Redesigning a nanobody against an ABM domain-containing protein

The target is an ABM domain-containing protein from Acidimicrobiales.

Target sequence: MDVSTIAIATFRCSPEGRSALTDFLSGEEGLSVTRAYEGAIRIETLLSNDSDDVILYEEWESVEHHQAYLGWRVETGLADFMSSNGIEFEISYHELSSI

Starting nanobody, numbered sequentially along the chain: QVQLVESGGGSVQAGGSLRLSCAASGSTLLAYTIGWFRQAPGKEREGVAALAVILGIAYYADSVKGRFTVSLDNAKNTVYLQMNSLKPEDTALYYCAAKRFGPGDHLSPEEYDYWGQGTQVTVSA

Computed backbone of the complex, before any changes:
């Protein structure tokens, strides 16, 4: 019995912002840390073909786990990083359907 | 540390509208949850609305749902409270407040660390 939450994180970037973001996500402080964080189940990165958007498909044990993780990222500089690089950010939470 | 300045208070007749502003300096609002609180004479400060800025998720007290809306202007580092269909019972001193982003009760004033000085809203019958 697996009750999990899907977070869809969308980063809307300029080309320069996307380069900065993908460098961060692929580095030592990036998604390797995310994948090891309490409650993280599965993280996939989607690079848009039609824009400079980067989309993360993130499976977490709960909304609370994801929000604790996001709080840690904000405390360690994510909000300032996005602001400095002109990156806009959206989050939505979903549940998987058996459809 | 974030500093907050409210503006936009005033007097209106019942059924009117006002927009309050909460301008932040010293830090980006993306790192915070911003709450709007009000205190009428003889009453305790109560939560009205909140915005978990990085999530874009708003929370509202039942008494204002459908009438009040929070929004962000990120370029101006400012959160707004749009108040429509105002009633005399909305008369109060309105405050904006900030806490660092995280879980919790976003309409509870005890959770907030940074406070503006308040702006008066008066709604006459």
């Amino acid at each position: 019995m697996d009750v999990s939450t899907i977070a869809i994180a969308t980063f809307r970037c300029s080309p320069e912002g996307r380069s900065a973001l993908t460098d961060f996500l692929s580095g030592e402080e990036g998604l390797s840390v995310t994948r090891a964080y309490e409650g993280a189940i599965r993280i996939e990165t989607l690079l848009s073909n039609d824009s400079d958007d980067v989309i993360l498909y993130e499976e977490w044990e709960s909304v609370e786990h994801h929000q604790a993780y996001l709080g840690w990222r904000v405390e360690t500089g994510l909000a300032d990083f996005m602001s400095s690089n002109g990156i806009e950010f959206e989050i939505s939470y979903h549940e998987l359907s058996s459809i | 540390q974030v500093q907050l300045v409210e503006s936009g208070g005033g007097s209106v007749q019942a059924g009117g509208s006002l927009r309050l502003s909460c301008a932040a300096s010293g830090s980006t609002l993306l790192a915070y949850t911003i709450g709007w609180f009000r205190q009428a004479p003889g009453k305790e400060r109560e939560g009205v609305a909140a915005l978990a800025v990085i999530l874009g998720i708003a929370y509202y007290a039942d008494s204002v749902k459908g009438r009040f809306t929070v929004s962000l202007d990120n370029a101006k580092n400012t959160v707004y409270l749009q108040m429509n269909s105002l009633k005399p019972e909305d008369t109060a001193l309105y405050y904006c407040a900030a806490k660092r982003f995280g879980p919790g009760d976003h309409l509870s004033p005890e959770e907030y660390d940074y406070w503006g000085q308040g702006t008066q809203v008066t709604v006459s019958a």

None of these binders has been made or tested, and every structure and binding effect described here is a computed prediction.

The first candidate carries the replacement R100L in the nanobody's CDR3, and it is predicted to leave binding about the same. R100 forms a salt bridge with the target's E75, whereas leucine has no charge and finds no steady partner. The bridge apparently adds little in this setting. The starting sequence remains the template, meaning the best design so far, on which each candidate is built and against which it is judged.

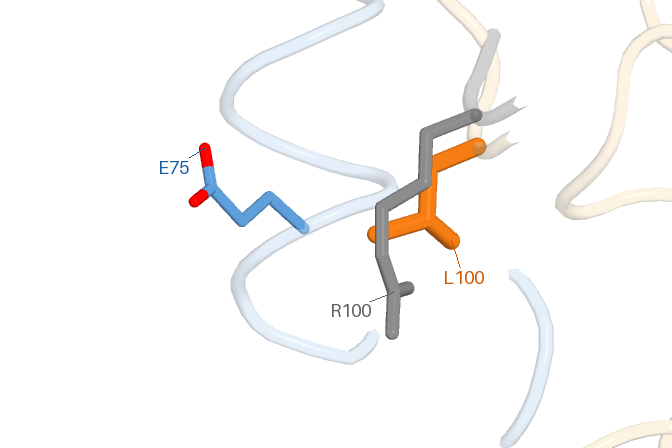
R100L beside the target's E75, with the old side chain in gray, the new one in orange and target residues in blue. The close-ups each come from a single predicted structure, whose polar contacts are dashed; the discussion ignores those that don't recur across predictions.

A31I, in CDR1, is predicted to impair binding. The original alanine only grazes the target's V74 and A79, and with isoleucine in its place the nanobody has no reliable modelled position on the target. A larger hydrophobic group might seem a natural way to firm up a light contact, but the branched side chain may be hard to accommodate here. The template keeps A31.

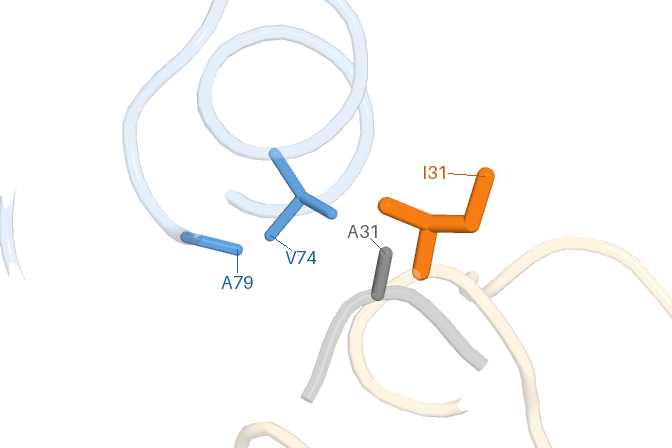
A31I with the target's V74 and A79.

In CDR2, I57Q is predicted to improve binding. The isoleucine brushes Y93 on a target strand, while the glutamine makes no lasting contact, so the contacts do not explain the gain. A polar side chain may simply suit a position at the edge of the interface. Q57 becomes part of the template.

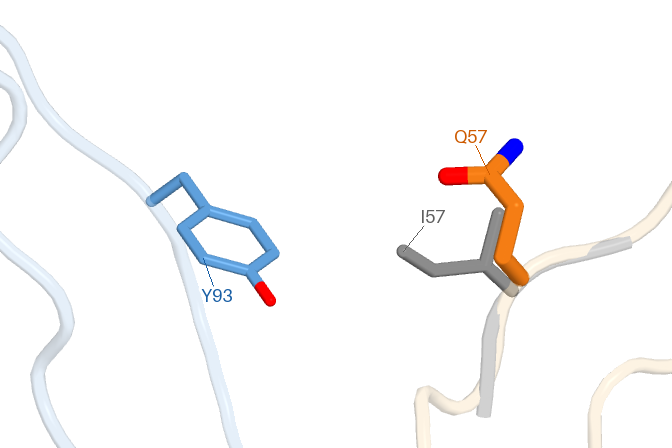
I57Q with the target's Y93.

R100L returns, now alongside Q57, and this time it is predicted to impair binding. As before, the salt bridge to the target's E75 disappears and leucine offers nothing steady in exchange. The same local change has a different outcome on a slightly different template, which suggests that the value of position 100 depends on the rest of the nanobody. R100 stays.

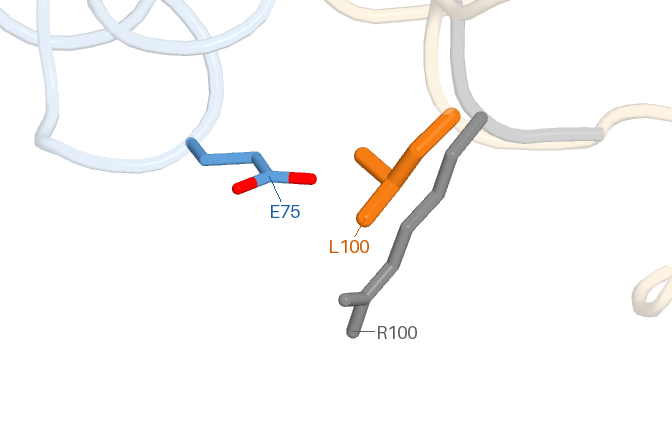
R100L in the Q57 background, with the target's E75.

A large impairment of binding is predicted for I54L/E111A. In the template, I54 of CDR2 rests against L70 and F89, hydrophobic residues from a target helix and strand, while E111 of CDR3 has no regular contact with the target. The candidate cannot be placed with confidence. Leucine branches differently from isoleucine and may fit this patch less well, but losing E111 could also disturb CDR3. Neither replacement is kept.

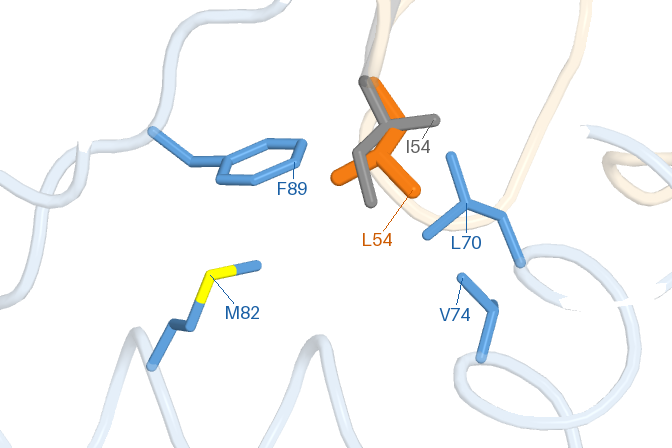
I54L with the target's L70, V74, M82 and F89.

G102R, in CDR3, is predicted to improve binding. Neither the glycine nor the arginine holds a steady contact with the target, and the changes appear at other positions. The nanobody's P103 now packs against the target's Q67 and A68, and R100 hydrogen bonds to the backbone of the target's V74, although T28 in CDR1 loses its contact with the target's A79. One reading is that arginine favors a loop shape that presents its neighbors well to the helix. The template takes on R102.

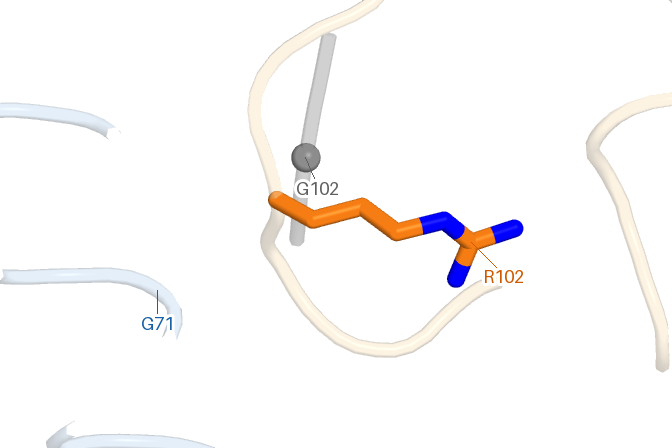
G102R with the target's G71.

With R100W, binding is predicted to be severely impaired. The template's arginine donates a hydrogen bond to the backbone of the target's V74, and the tryptophan candidate has no dependable bound arrangement. A broad, rigid ring may not fit where a slender, flexible side chain does. The template is unchanged.

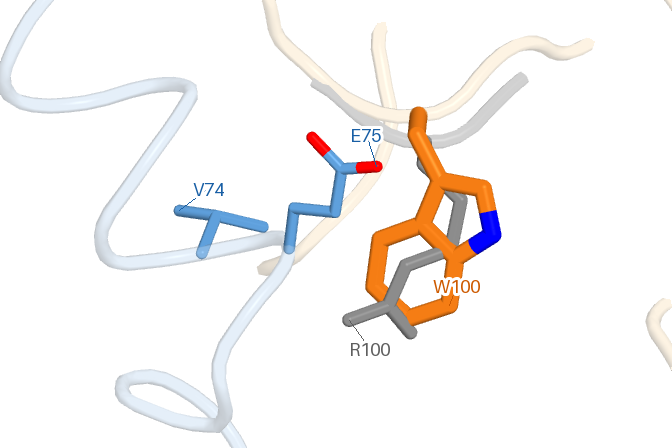
R100W with the target's V74 and E75.

F101G is predicted to impair binding greatly. The nanobody's F101 lies along a target helix, touching Q67, L70, G71 and V74. Because G71 has no side chain, it plausibly leaves a shallow hollow for an aromatic ring. Glycine at 101 removes that ring and makes CDR3 more flexible, and no clear binding mode remains. F101 is retained.

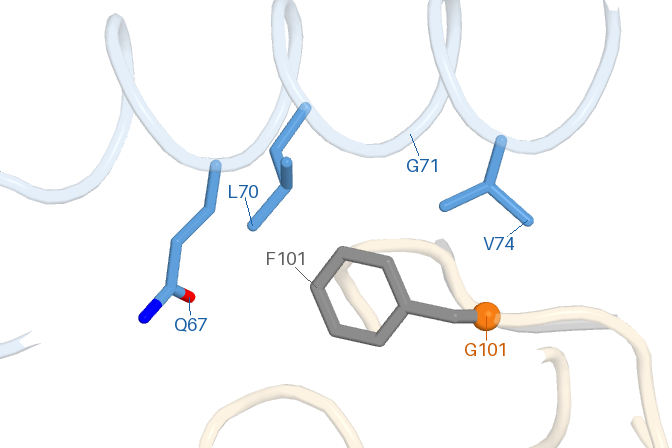
F101G laid onto the earlier design's pose, with the target's Q67, L70, G71 and V74.

The CDR2 replacement L55F is also predicted to impair binding sharply. Leucine packs against I91 on a target strand, and with phenylalanine the nanobody's placement becomes uncertain. Both side chains are hydrophobic, so the likely difficulty is the size or shape of the ring. The template keeps L55.

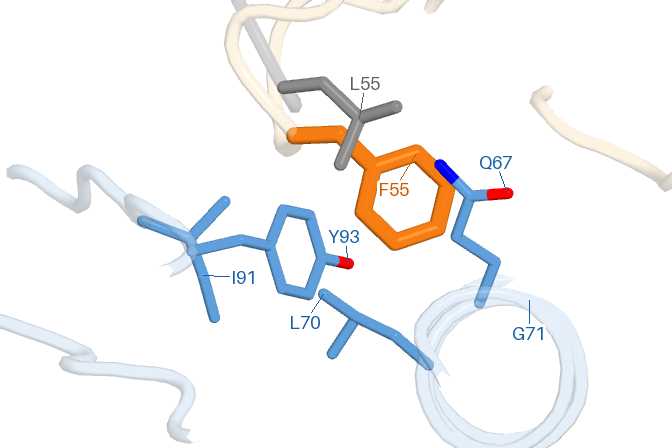
L55F with the target's Q67, L70, G71, I91 and Y93.

For F101M/P103Y, the prediction is a major impairment of binding. In the template, F101 covers the target helix from Q67 to V74, and P103 sits against Q67 and A68. The candidate yields no trustworthy complex. Methionine lacks the flat face of phenylalanine, while tyrosine adds bulk and removes proline's restraint on the backbone. Either could be responsible, and both are set aside.

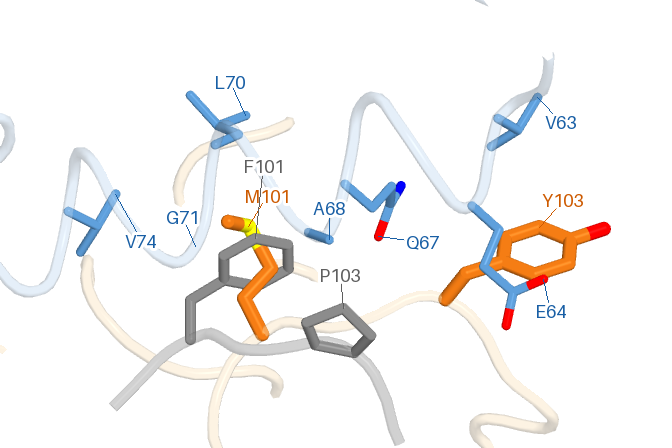
F101M/P103Y with the target's V63, E64, Q67, A68, L70, G71 and V74.

L55D/R102K is predicted to impair binding substantially. Where leucine packs on the target's I91, aspartate touches both I91 and Y93 and hydrogen bonds to Q67 and Y93. The nanobody's Q57 also reaches Y93, and its Y59 hydrogen bonds to Q67. Lysine at 102, like arginine, has no steady partner. Meanwhile, the nanobody's L30 leaves the target's A79, and R100 loses its bond to the V74 backbone.

New hydrogen bonds are evidently no guarantee of a better design. They may not repay the cost of stripping water from a charge beside hydrophobic I91, or lysine may support CDR3 less well than arginine. The template stays as it is.

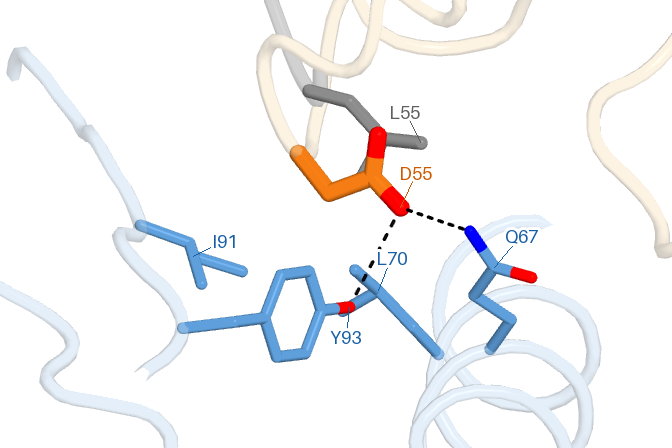
L55D with the target's Q67, L70, I91 and Y93.

A31L is predicted to impair binding heavily. Alanine's light touch on the target's V74 and A79 gives way to a complex that cannot be modelled with confidence. Leucine and isoleucine have different shapes and both fare poorly here, which points to added bulk as the problem. A31 remains.

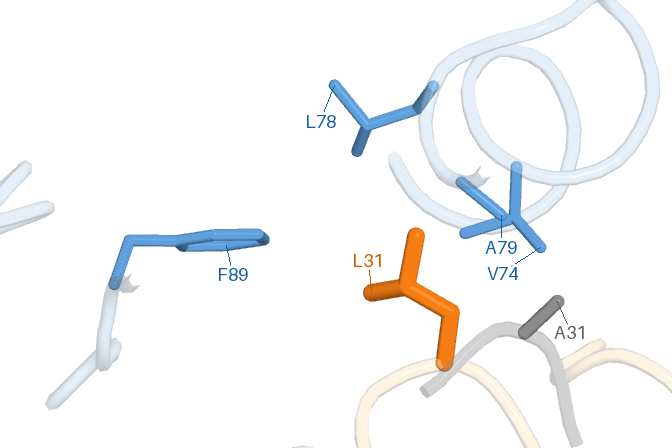
A31L with the target's V74, L78, A79 and F89.

The pair A31R/R102V brings a large predicted impairment of binding. R31 reaches further than alanine, packing on the target's V74 and forming a salt bridge with E75. The nanobody's T28 regains the target's A79, and I54 picks up V74. Valine at 102 makes no steady contact, however, and the CDR3 interactions that arrived with R102 vanish: R100 with the V74 backbone, and P103 with Q67 and A68. This fits a supporting role for R102, though a large residue at 31 could also shift the nanobody. Neither replacement is carried forward.

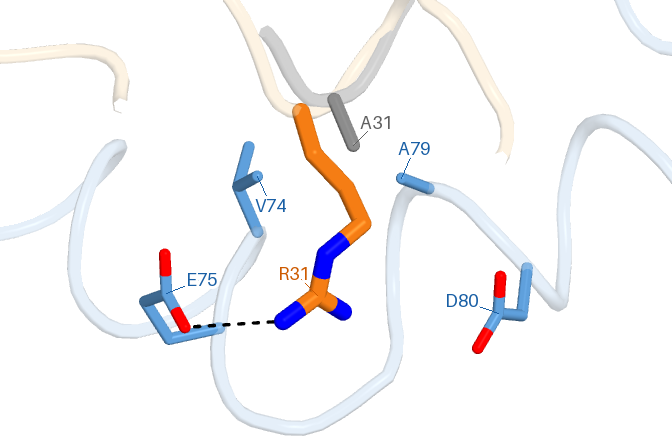
A31R with the target's V74, E75, A79 and D80.

R102Y on its own is predicted to impair binding severely. Although the arginine has no persistent contact to lose, the tyrosine candidate does not settle convincingly on the target. Simply having a side chain in place of glycine is therefore not enough. Arginine may help through its charge or its effect on the loop, but the contacts do not reveal which. The template keeps R102.

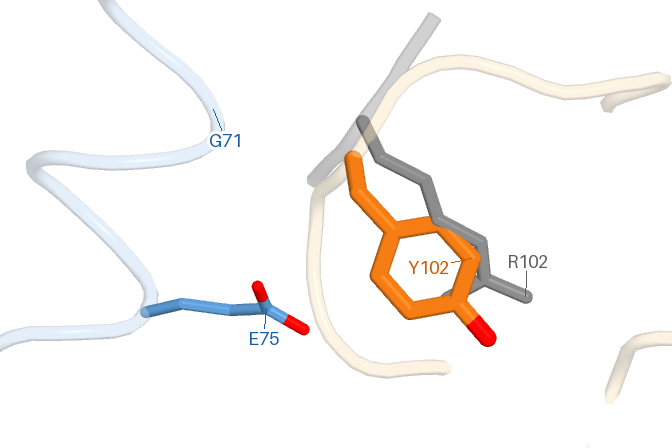
R102Y with the target's G71 and E75.

A31G/R100L is predicted to improve binding. Glycine at 31 grazes the target's V74 and A79 much as alanine does, and leucine at 100 trades arginine's backbone hydrogen bond for a light touch on V74. These contacts offer no obvious reason for the gain. Removing a methyl group may let CDR1 settle closer, or the two replacements may work together near V74. R100L alone did not help earlier templates, but neither replacement has been tried separately on this one, so the credit belongs to the pair. Both enter the template.

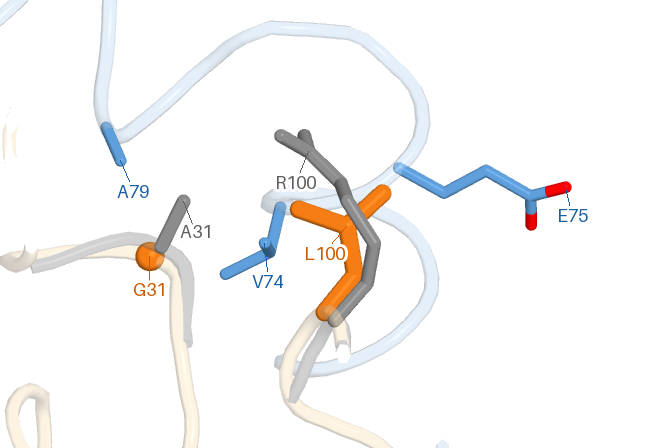
A31G/R100L with the target's V74, E75 and A79.

G31Y/I54T is predicted to impair binding markedly. Tyrosine goes well beyond glycine's light contacts, packing against the target's A79, M82 and F89, and the nanobody's L100 now packs on V74. Yet the nanobody's L30 loses A79 and M82, and its T28 loses the target's S83. The smaller, more polar threonine at 54 keeps the target's F89 but gives up L70. The tyrosine seems to displace its CDR1 neighbors while threonine thins the hydrophobic packing, and their separate costs are unknown. The template retains G31 and I54.

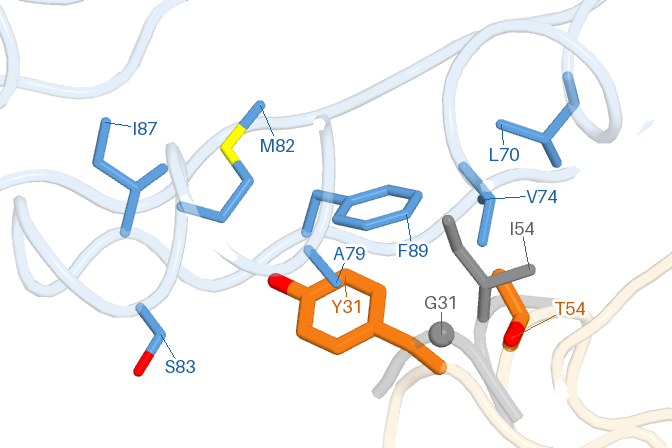
G31Y/I54T with the target's L70, V74, A79, M82, S83, I87 and F89.

G31S/Q57T is predicted to impair binding. Serine skims the target's V74 and A79 as glycine does, and threonine at 57, like glutamine, has no stable contact. The losses are elsewhere in CDR1, where T28 slips from the target's S83 and L30 from M82. Even a small side chain at 31 may nudge this loop, although an effect of T57 cannot be excluded. Both replacements are dropped.

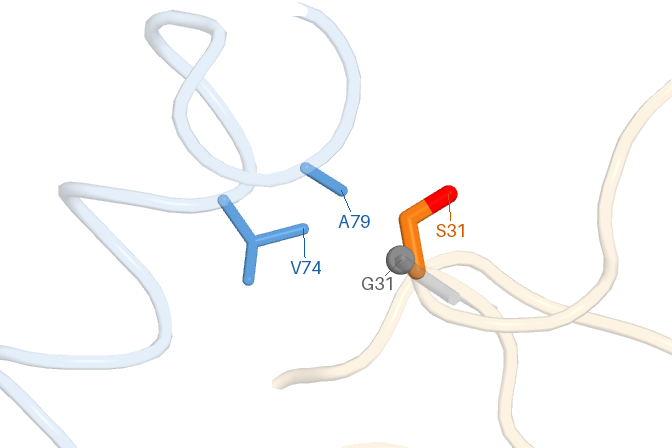
G31S with the target's V74 and A79.

The best design overall is the template carrying A31G/I57Q/R100L/G102R. It is predicted to bind far better than the starting nanobody, and its interface is modelled with confidence.

Its sequence: QVQLVESGGGSVQAGGSLRLSCAASGSTLLGYTIGWFRQAPGKEREGVAALAVILGQAYYADSVKGRFTVSLDNAKNTVYLQMNSLKPEDTALYYCAAKLFRPGDHLSPEEYDYWGQGTQVTVSA

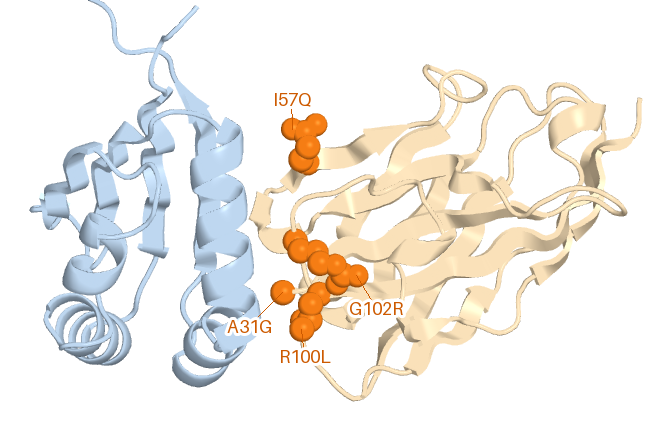
The whole final complex, with the target in pale blue, the nanobody in pale orange and the side chains that differ from the start as orange spheres.

For this target, the predictions favor close, largely hydrophobic packing from all three CDRs. In CDR3, aromatic F101 lies on the target's Q67, L70 and G71, with compact P103 against Q67 and A68. In CDR2, branched, hydrophobic I54 spans the target's L70 and F89. In CDR1, the aliphatic L30 covers the target's A79 and M82, and small T28 meets S83, though neither of these nanobody positions was varied. The evidence is most direct for F101, since I54 and P103 were changed only in pairs.

Around those contacts, the predictions favor glycine at nanobody position 31 together with leucine at 100, polar glutamine at 57 and arginine at 102, none of which grips the target firmly. Leucine remains the preferred choice at 55, even though it is not among the final design's main contacts. The changes to avoid are bulk at 31, tryptophan at 100, phenylalanine at 55, tyrosine at 102 and removal of the ring at 101. The predictions also give little reason to chase a salt bridge to the target's E75, or hydrogen bonds to its Q67 and Y93, when existing CDR1 or CDR3 contacts are lost in the exchange.